# A minibinder against a Thermoprotei metallopeptidase

The binder covers a mixed surface on its target, a metallopeptidase from Thermoprotei. On one side, a helix presents a phenylalanine among asparagines and positively charged side chains. Beside it lie a cluster of histidines and a loop bearing a tyrosine. All structures and binding effects described here are inferred by computation, and none has been observed experimentally.

Target sequence: MKKLARCDINDILEEIKGIPELSYLDKERISFIVSRGSMSNAYAKIYGLHREIQVGFGIPPIYVIEFLCEKVSSLNMDEAFIILIHELLHIPPKFSGGLRPHGKHVNNFIARKLSMKIAHEVKAKFYERVSFCCDEKNPNFRRISSKIHSGKKSRL

Starting binder, 77 residues: SVEDQLDEIFGEIDRIVLGGDDPYDPNNGAPVDYEKLKSRLKELKRLAKSEEDIEIVLEALASYPSKHQAFLEKHYN

Backbone model:
């Protein structure tokens, strides 16, 4: 049902790191994906690697940001970019693992203020990139394994 | 400052509107508290006086999920 595709936005992340407040971002530890068939009402989600897996495999903190193609299609260029910045703000400045919660430091007002520091050409490039990745015919979409194989439901 | 107050109010709005769908948020699974949301929107309008602040506030509100946009527009204006 749900399917995912990797979407390379490293060039856009480089531009975003030009913002002093976001210069801590490490593009080697951030990946971007798009999805189709999600039941979520969110525009985007961020995932951090579980601490136990990091320790068990000796992997540093890494993050994945997901844009939900069916929801994002209703957004204009500026709105989509604000949402990208908002998700990035969840990444703690020390890359210590985990996610910063919504609050004074993670919200749409701060995301909007930071997005103003980026040229509209970069925002347009991001918007076009997501639209391209979200194409229903994108051959890189991969289906997610059924929950039945795991024997239990994902939970938080 | 006014900007610090706006940062704090939007932090609360984010938690109210987005927190219910975020598995890492303390509000996960909770319904949207529309009375509290209405109260925060009234406070935003009171604080955002300059044309610049109003524009930033409006664009930040527009970035919330479309299902909330009618409520946001009604109770901010």

Each round makes one swap in the template, the best design so far, and is judged against it.

## The Tyr43 loop and the histidine patch

Round 1 swaps the binder's Pro65 to Tyr. The proline sits in the loop before helix 4 and rests against the target's Tyr43. Introducing tyrosine sharply lowers the predicted affinity, and the variant has no reliable placement on the target. Proline's compact ring and restricted backbone may be what shapes this loop.

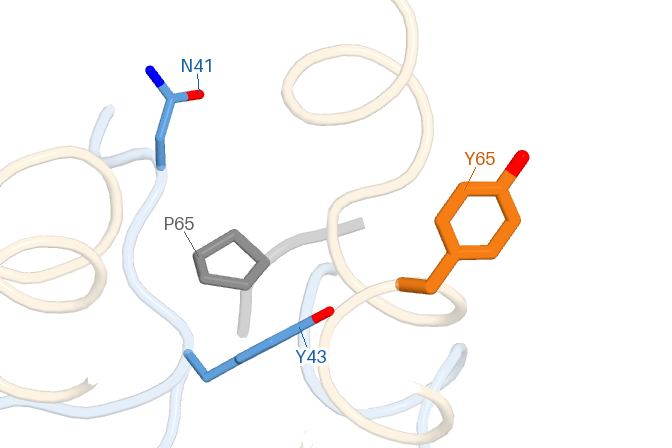
Pro65 to Tyr, overlaid on the earlier pose near the target's Asn41 and Tyr43, with the old side chain gray, the new one orange and target residues blue. In every panel, a dashed line is a polar contact in that particular model; only those that persist from model to model count as bonds in the text.

Round 2 changes Leu18 to Ala in binder helix 1, where the leucine lies against the target's His102. The outcome for predicted binding is a steep decline, with the pose left uncertain. Alanine's methyl group probably cannot cover the surface that leucine does.

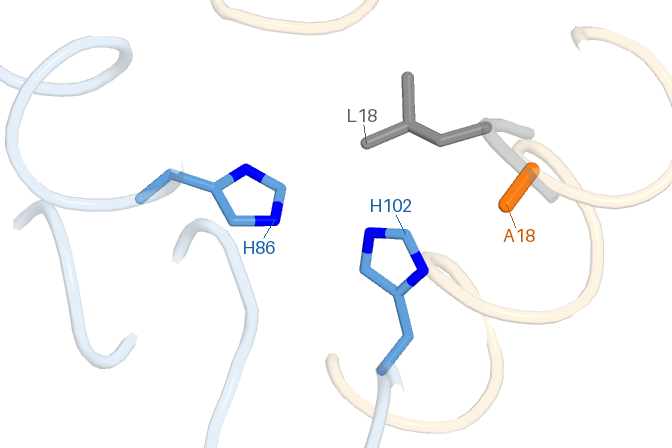
Leu18 to Ala, with the target's His86 and His102.

Round 3 returns to the binder's contact with target Tyr43, swapping Pro65 to Ser. Carrying serine, the modelled complex appears less stable than the template and has no dependable arrangement. A small replacement also loses ground, which suggests that proline's shape matters beyond its size.

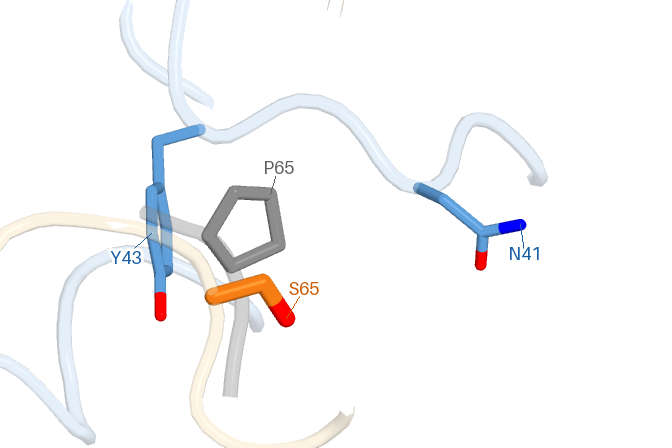
Pro65 to Ser, beside the target's Asn41 and Tyr43.

Round 4 swaps Asp14 to Ala in binder helix 1. The aspartate hydrogen-bonds to the target's His86 and the backbone of Asn108, and touches His102 and Asn107. Introducing alanine greatly lowers the predicted affinity, and the binder can no longer be placed with confidence. The carboxylate likely anchors the helix through hydrogen bonds that alanine's side chain cannot make.

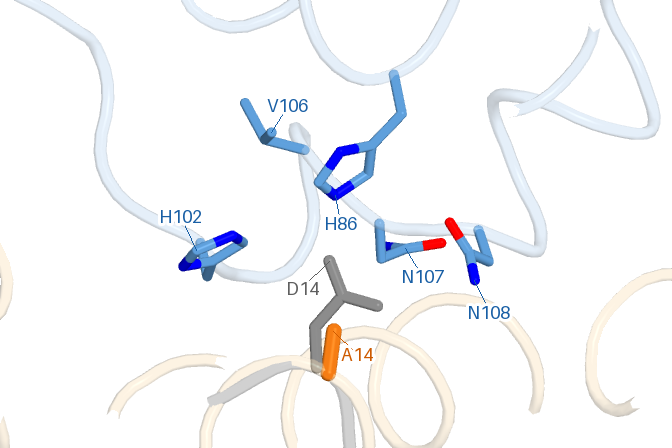
Asp14 to Ala, overlaid on the earlier pose among the target's His86, His102, Asn107 and Asn108.

## Helix 1 beside Lys104

Round 5 changes the binder's Glu8 to Asp, shortening a side chain that lies against the target's Lys104 and forms a salt bridge with it. Predicted binding is essentially unchanged, and the template stays. Aspartate gives up the packing but keeps the salt bridge, so either acid seems adequate.

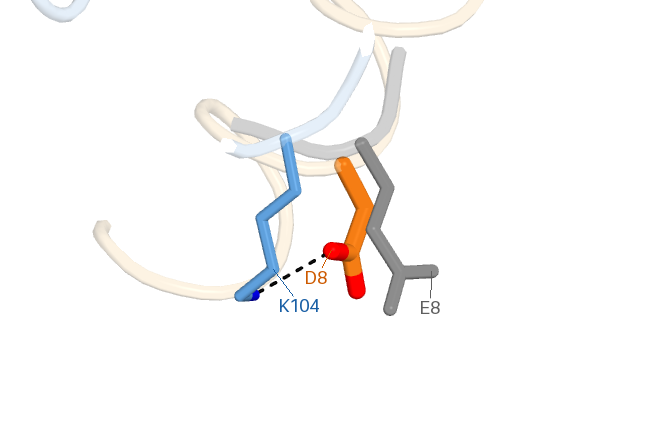
Glu8 to Asp, with the target's Lys104.

Round 6 swaps the binder's Asp4 to Lys, at a position that only grazes target Lys104. Carrying lysine, the modelled complex appears about as stable as the template, which is retained. The new side chain finds no lasting partner, which may be why reversing the charge matters little.

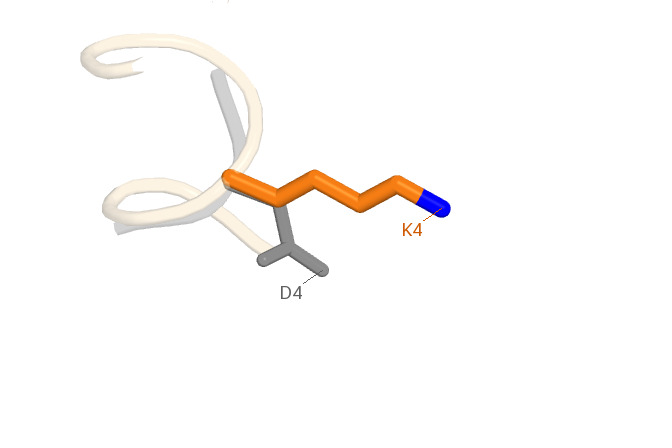
Asp4 to Lys, with no target residue close enough to draw.

## The binder's loop tyrosines

Round 7 swaps the binder's Tyr64 to His, replacing a ring that leans on the target's Asn108. Introducing histidine lowers the predicted affinity and leaves the docking in doubt. The smaller, more polar ring may cover the asparagine less well.

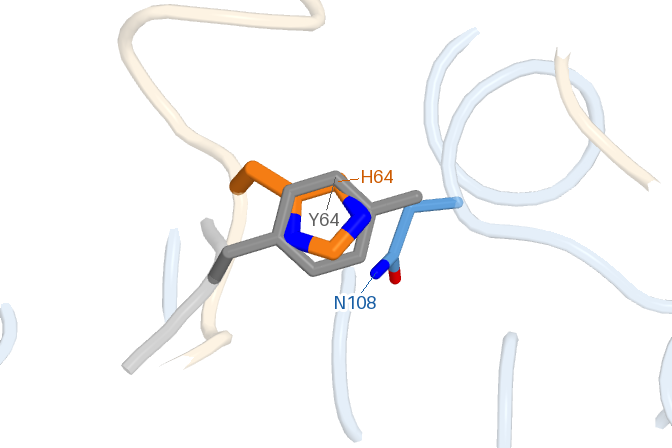
Tyr64 to His, next to the target's Asn108.

Round 8 changes Tyr24 to Asp in the loop after binder helix 1, where the tyrosine meets the target's Leu99. The outcome for computed binding is a decline, and no trustworthy pose emerges. A short, charged group is plausibly a poor substitute for an aromatic ring against leucine.

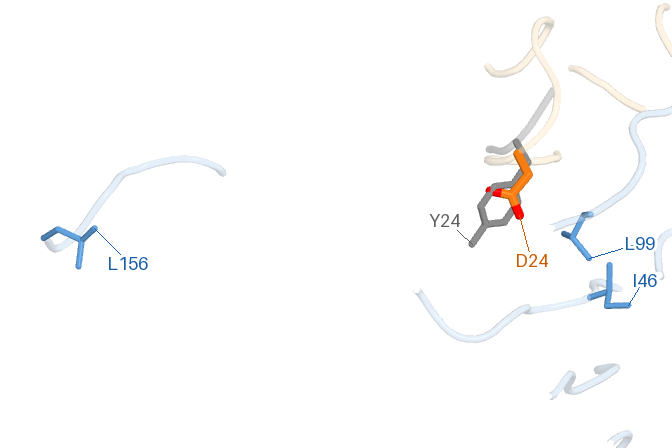
Tyr24 to Asp, with the target's Ile46, Leu99 and Leu156.

## The Phe109 face and the periphery

Round 9 swaps Asp7 to Phe in binder helix 1. The aspartate touches the target's Phe109 and Ile110, forms a salt bridge with Lys113, and hydrogen-bonds through its backbone to Asn107. Carrying phenylalanine, the modelled complex appears more stable, and this design becomes the template. The backbone bond survives, while the ring lies against the target's Lys104, Phe109, Ile110 and Lys113. Covering this nonpolar patch, which lysine's hydrocarbon chains can extend, seems worth more than the salt bridge.

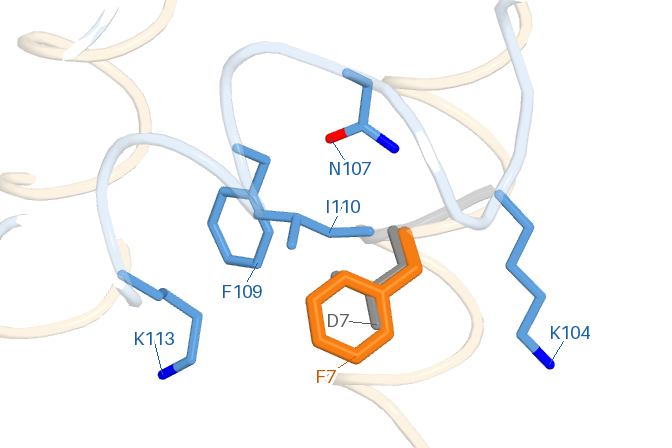
Asp7 to Phe, among the target's Lys104, Asn107, Phe109, Ile110 and Lys113.

Round 10 swaps Ala60 to Glu in binder helix 3. The alanine sits against the target's Asn108 and hydrogen-bonds to it through the backbone. Introducing glutamate lowers the predicted affinity substantially, and the binder's position becomes uncertain. One likely cost is forcing a negative charge into a sheltered spot near target Phe109.

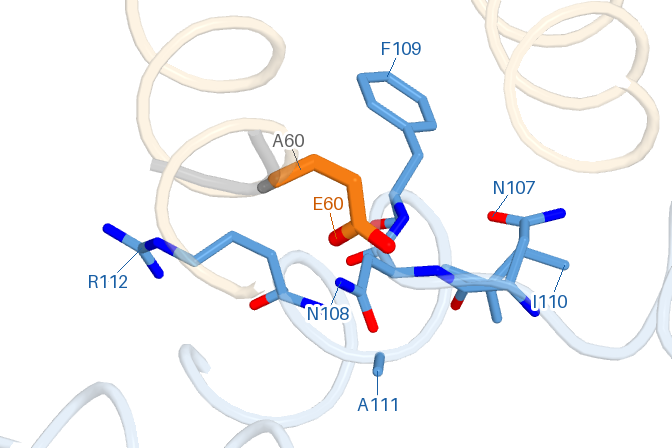
Ala60 to Glu, overlaid on the earlier pose near the target's Asn108, Phe109 and Arg112.

Round 11 changes the binder's Asp4 to Gly, removing a side chain that just brushes target Lys104. Predicted binding declines. Glycine makes no persistent contact, but neither does the tolerated lysine, so the contacts do not explain the difference.

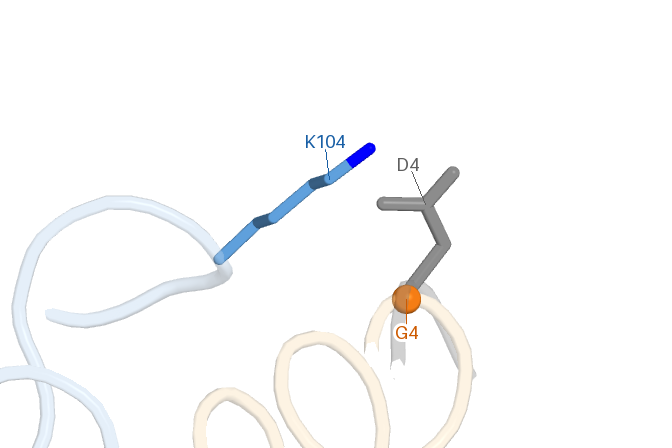
Asp4 to Gly, with the target's Lys104.

Round 12 swaps Asn28 to Val, in a binder loop position with no regular contact with the target. Carrying valine, the modelled complex appears less stable than the template. Valine does not engage the target either, so any cause is probably indirect, perhaps a change in the loop's preferred shape.

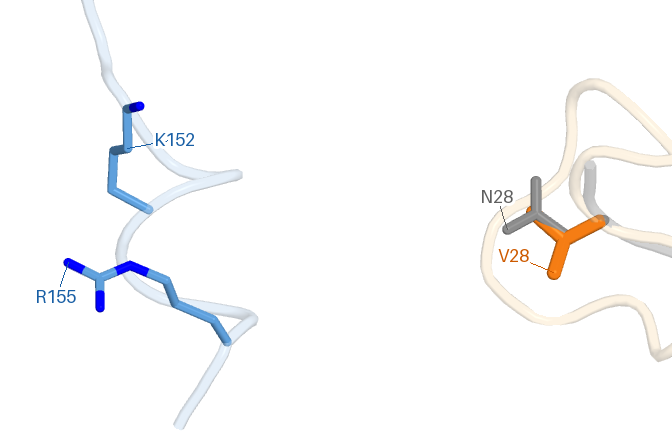
Asn28 to Val, with the target's Lys152 and Arg155.

## The start of helix 4

Round 13 swaps Lys67 to Gln in binder helix 4, where the lysine makes only glancing contact with the target's Asn41. Introducing glutamine raises the predicted affinity, and the swap joins Phe7 in the template. Gln67 hydrogen-bonds to the target's Tyr43. Its neutral amide can both donate and accept hydrogen bonds, and may also sit more comfortably than a positive charge near target Lys71.

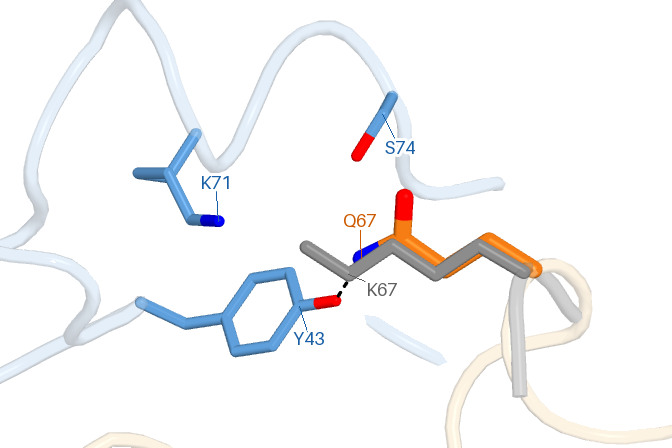
Lys67 to Gln, with the old binder overlaid on the new pose near the target's Tyr43, Lys71 and Ser74.

Round 14 changes the binder's Pro65 to Lys. In this template, the proline rests on the target's Tyr43 and Leu75. The outcome for predicted binding is a large decline. The binder shifts, and lysine touches target Asn41 and Tyr43, hydrogen-bonding to the Asn41 backbone but losing Leu75. Binder Glu59 also gains a salt bridge with target Arg112. These additions apparently cannot replace proline's fit and rigidity.

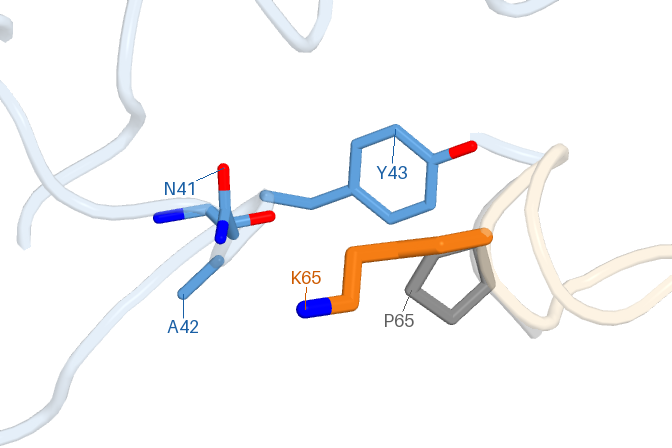
Pro65 to Lys, with the old binder overlaid on the new pose beside the target's Asn41, Ala42 and Tyr43.

## Helices 1 and 3

Round 15 swaps the binder's Asp4 to Glu. The aspartate now forms a salt bridge with target Lys104. Carrying glutamate, the modelled complex appears less stable than the template. The pose moves and Glu4 has no steady partner, although binder Asp25 gains a hydrogen bond to target His102. The lost bridge may contribute, but lysine's tolerance on an earlier template argues against a simple charge rule.

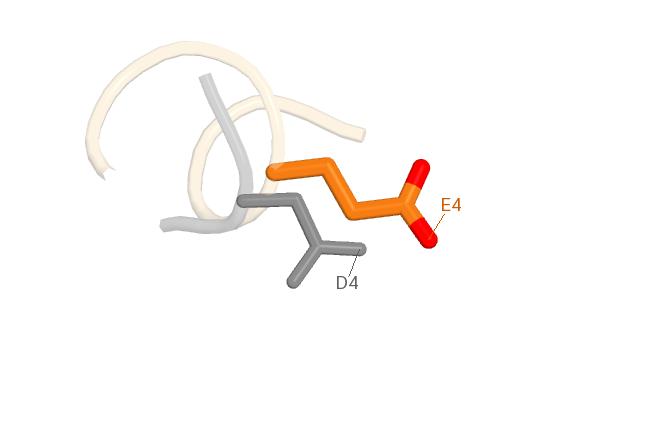
Asp4 to Glu, with the old binder overlaid on the new pose and no target residue close enough to draw.

Round 16 swaps the binder's Ala60 to His, where the alanine now touches target Phe109. Introducing histidine raises the predicted affinity, and the template takes it on. The ring lies against both Asn108 and Phe109 of the target. Elsewhere, binder Phe7 reaches target Lys104, binder Asp14 touches target Asn108, and binder Arg15 hydrogen-bonds to target His102, while binder Phe10 leaves target Asn107. There is evidently room for a larger residue, and a mostly neutral ring seems to suit it where glutamate does not.

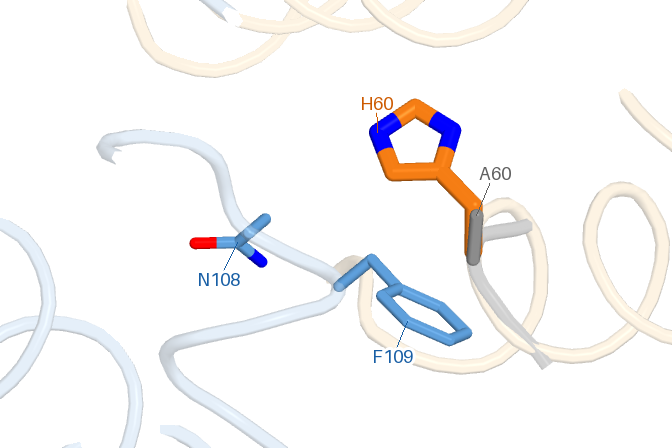
Ala60 to His, with the target's Asn108 and Phe109.

Round 17 changes Gly11 to Asp in binder helix 1, at a point that scarcely meets the target's His102. Predicted binding declines. Aspartate touches and hydrogen-bonds to that histidine. Binder Leu18 gains target Ile83 and Asn108, and binder His60 gains target Asn107. However, binder Phe7 and Phe10 both lose their packing on target Phe109, and Phe7 also loses its packing on Asn107. The added side chain probably displaces the helix from the more valuable aromatic contacts.

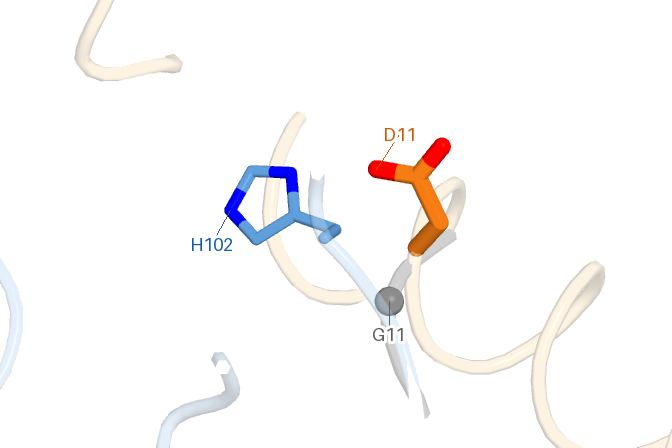
Gly11 to Asp, with the target's His102.

## The assembled interface

The best design combines Asp7 to Phe, Ala60 to His and Lys67 to Gln. It is predicted to bind far better than the starting binder, with a confidently modelled interface.

Final sequence: SVEDQLFEIFGEIDRIVLGGDDPYDPNNGAPVDYEKLKSRLKELKRLAKSEEDIEIVLEHLASYPSQHQAFLEKHYN

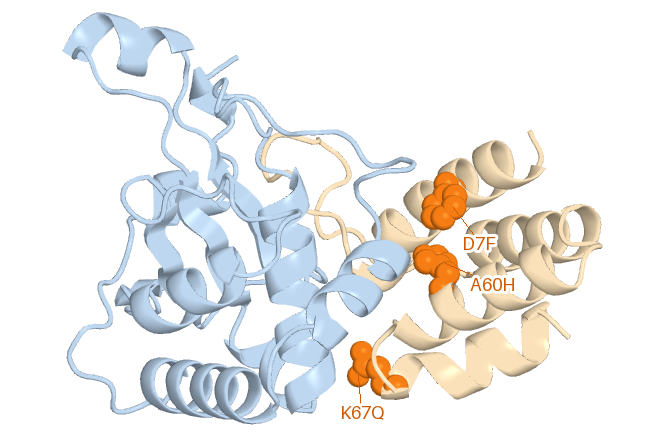
The final complex, with the target pale blue, the binder pale orange and the side chains that differ from the start as orange spheres.

Some unchanged binder residues have new partners in this model. Leu18 lies against target Tyr43, and Tyr24 against target His50. Binder Asp21 hydrogen-bonds to the target's His86, His90 and His102, though it sits near the like-charged Glu87. No round tests its contribution.

## What this target wants

The predictions favor rings around the target's Phe109: phenylalanine at binder position 7 and histidine at 60, alongside the existing Phe10. At the histidine patch and Asn108, they favor keeping the binder's Asp14 for its hydrogen bonds, with glycine at 11 to let the helix sit close. Around target Tyr43, they favor the binder's leucine at 18, rigid proline at 65 and neutral glutamine at 67. The binder's tyrosines at 24 and 64 and its Asn28 also fare better than the replacements tried, while position 8 accepts either acid.

The predictions argue against shrinking binder positions 14 or 18 to alanine, replacing Pro65, placing an acid at 11 or 60, or putting glycine or glutamate at 4. They give little reason to pursue a new hydrogen bond or salt bridge when it costs packing against the target's Phe109 or Leu75.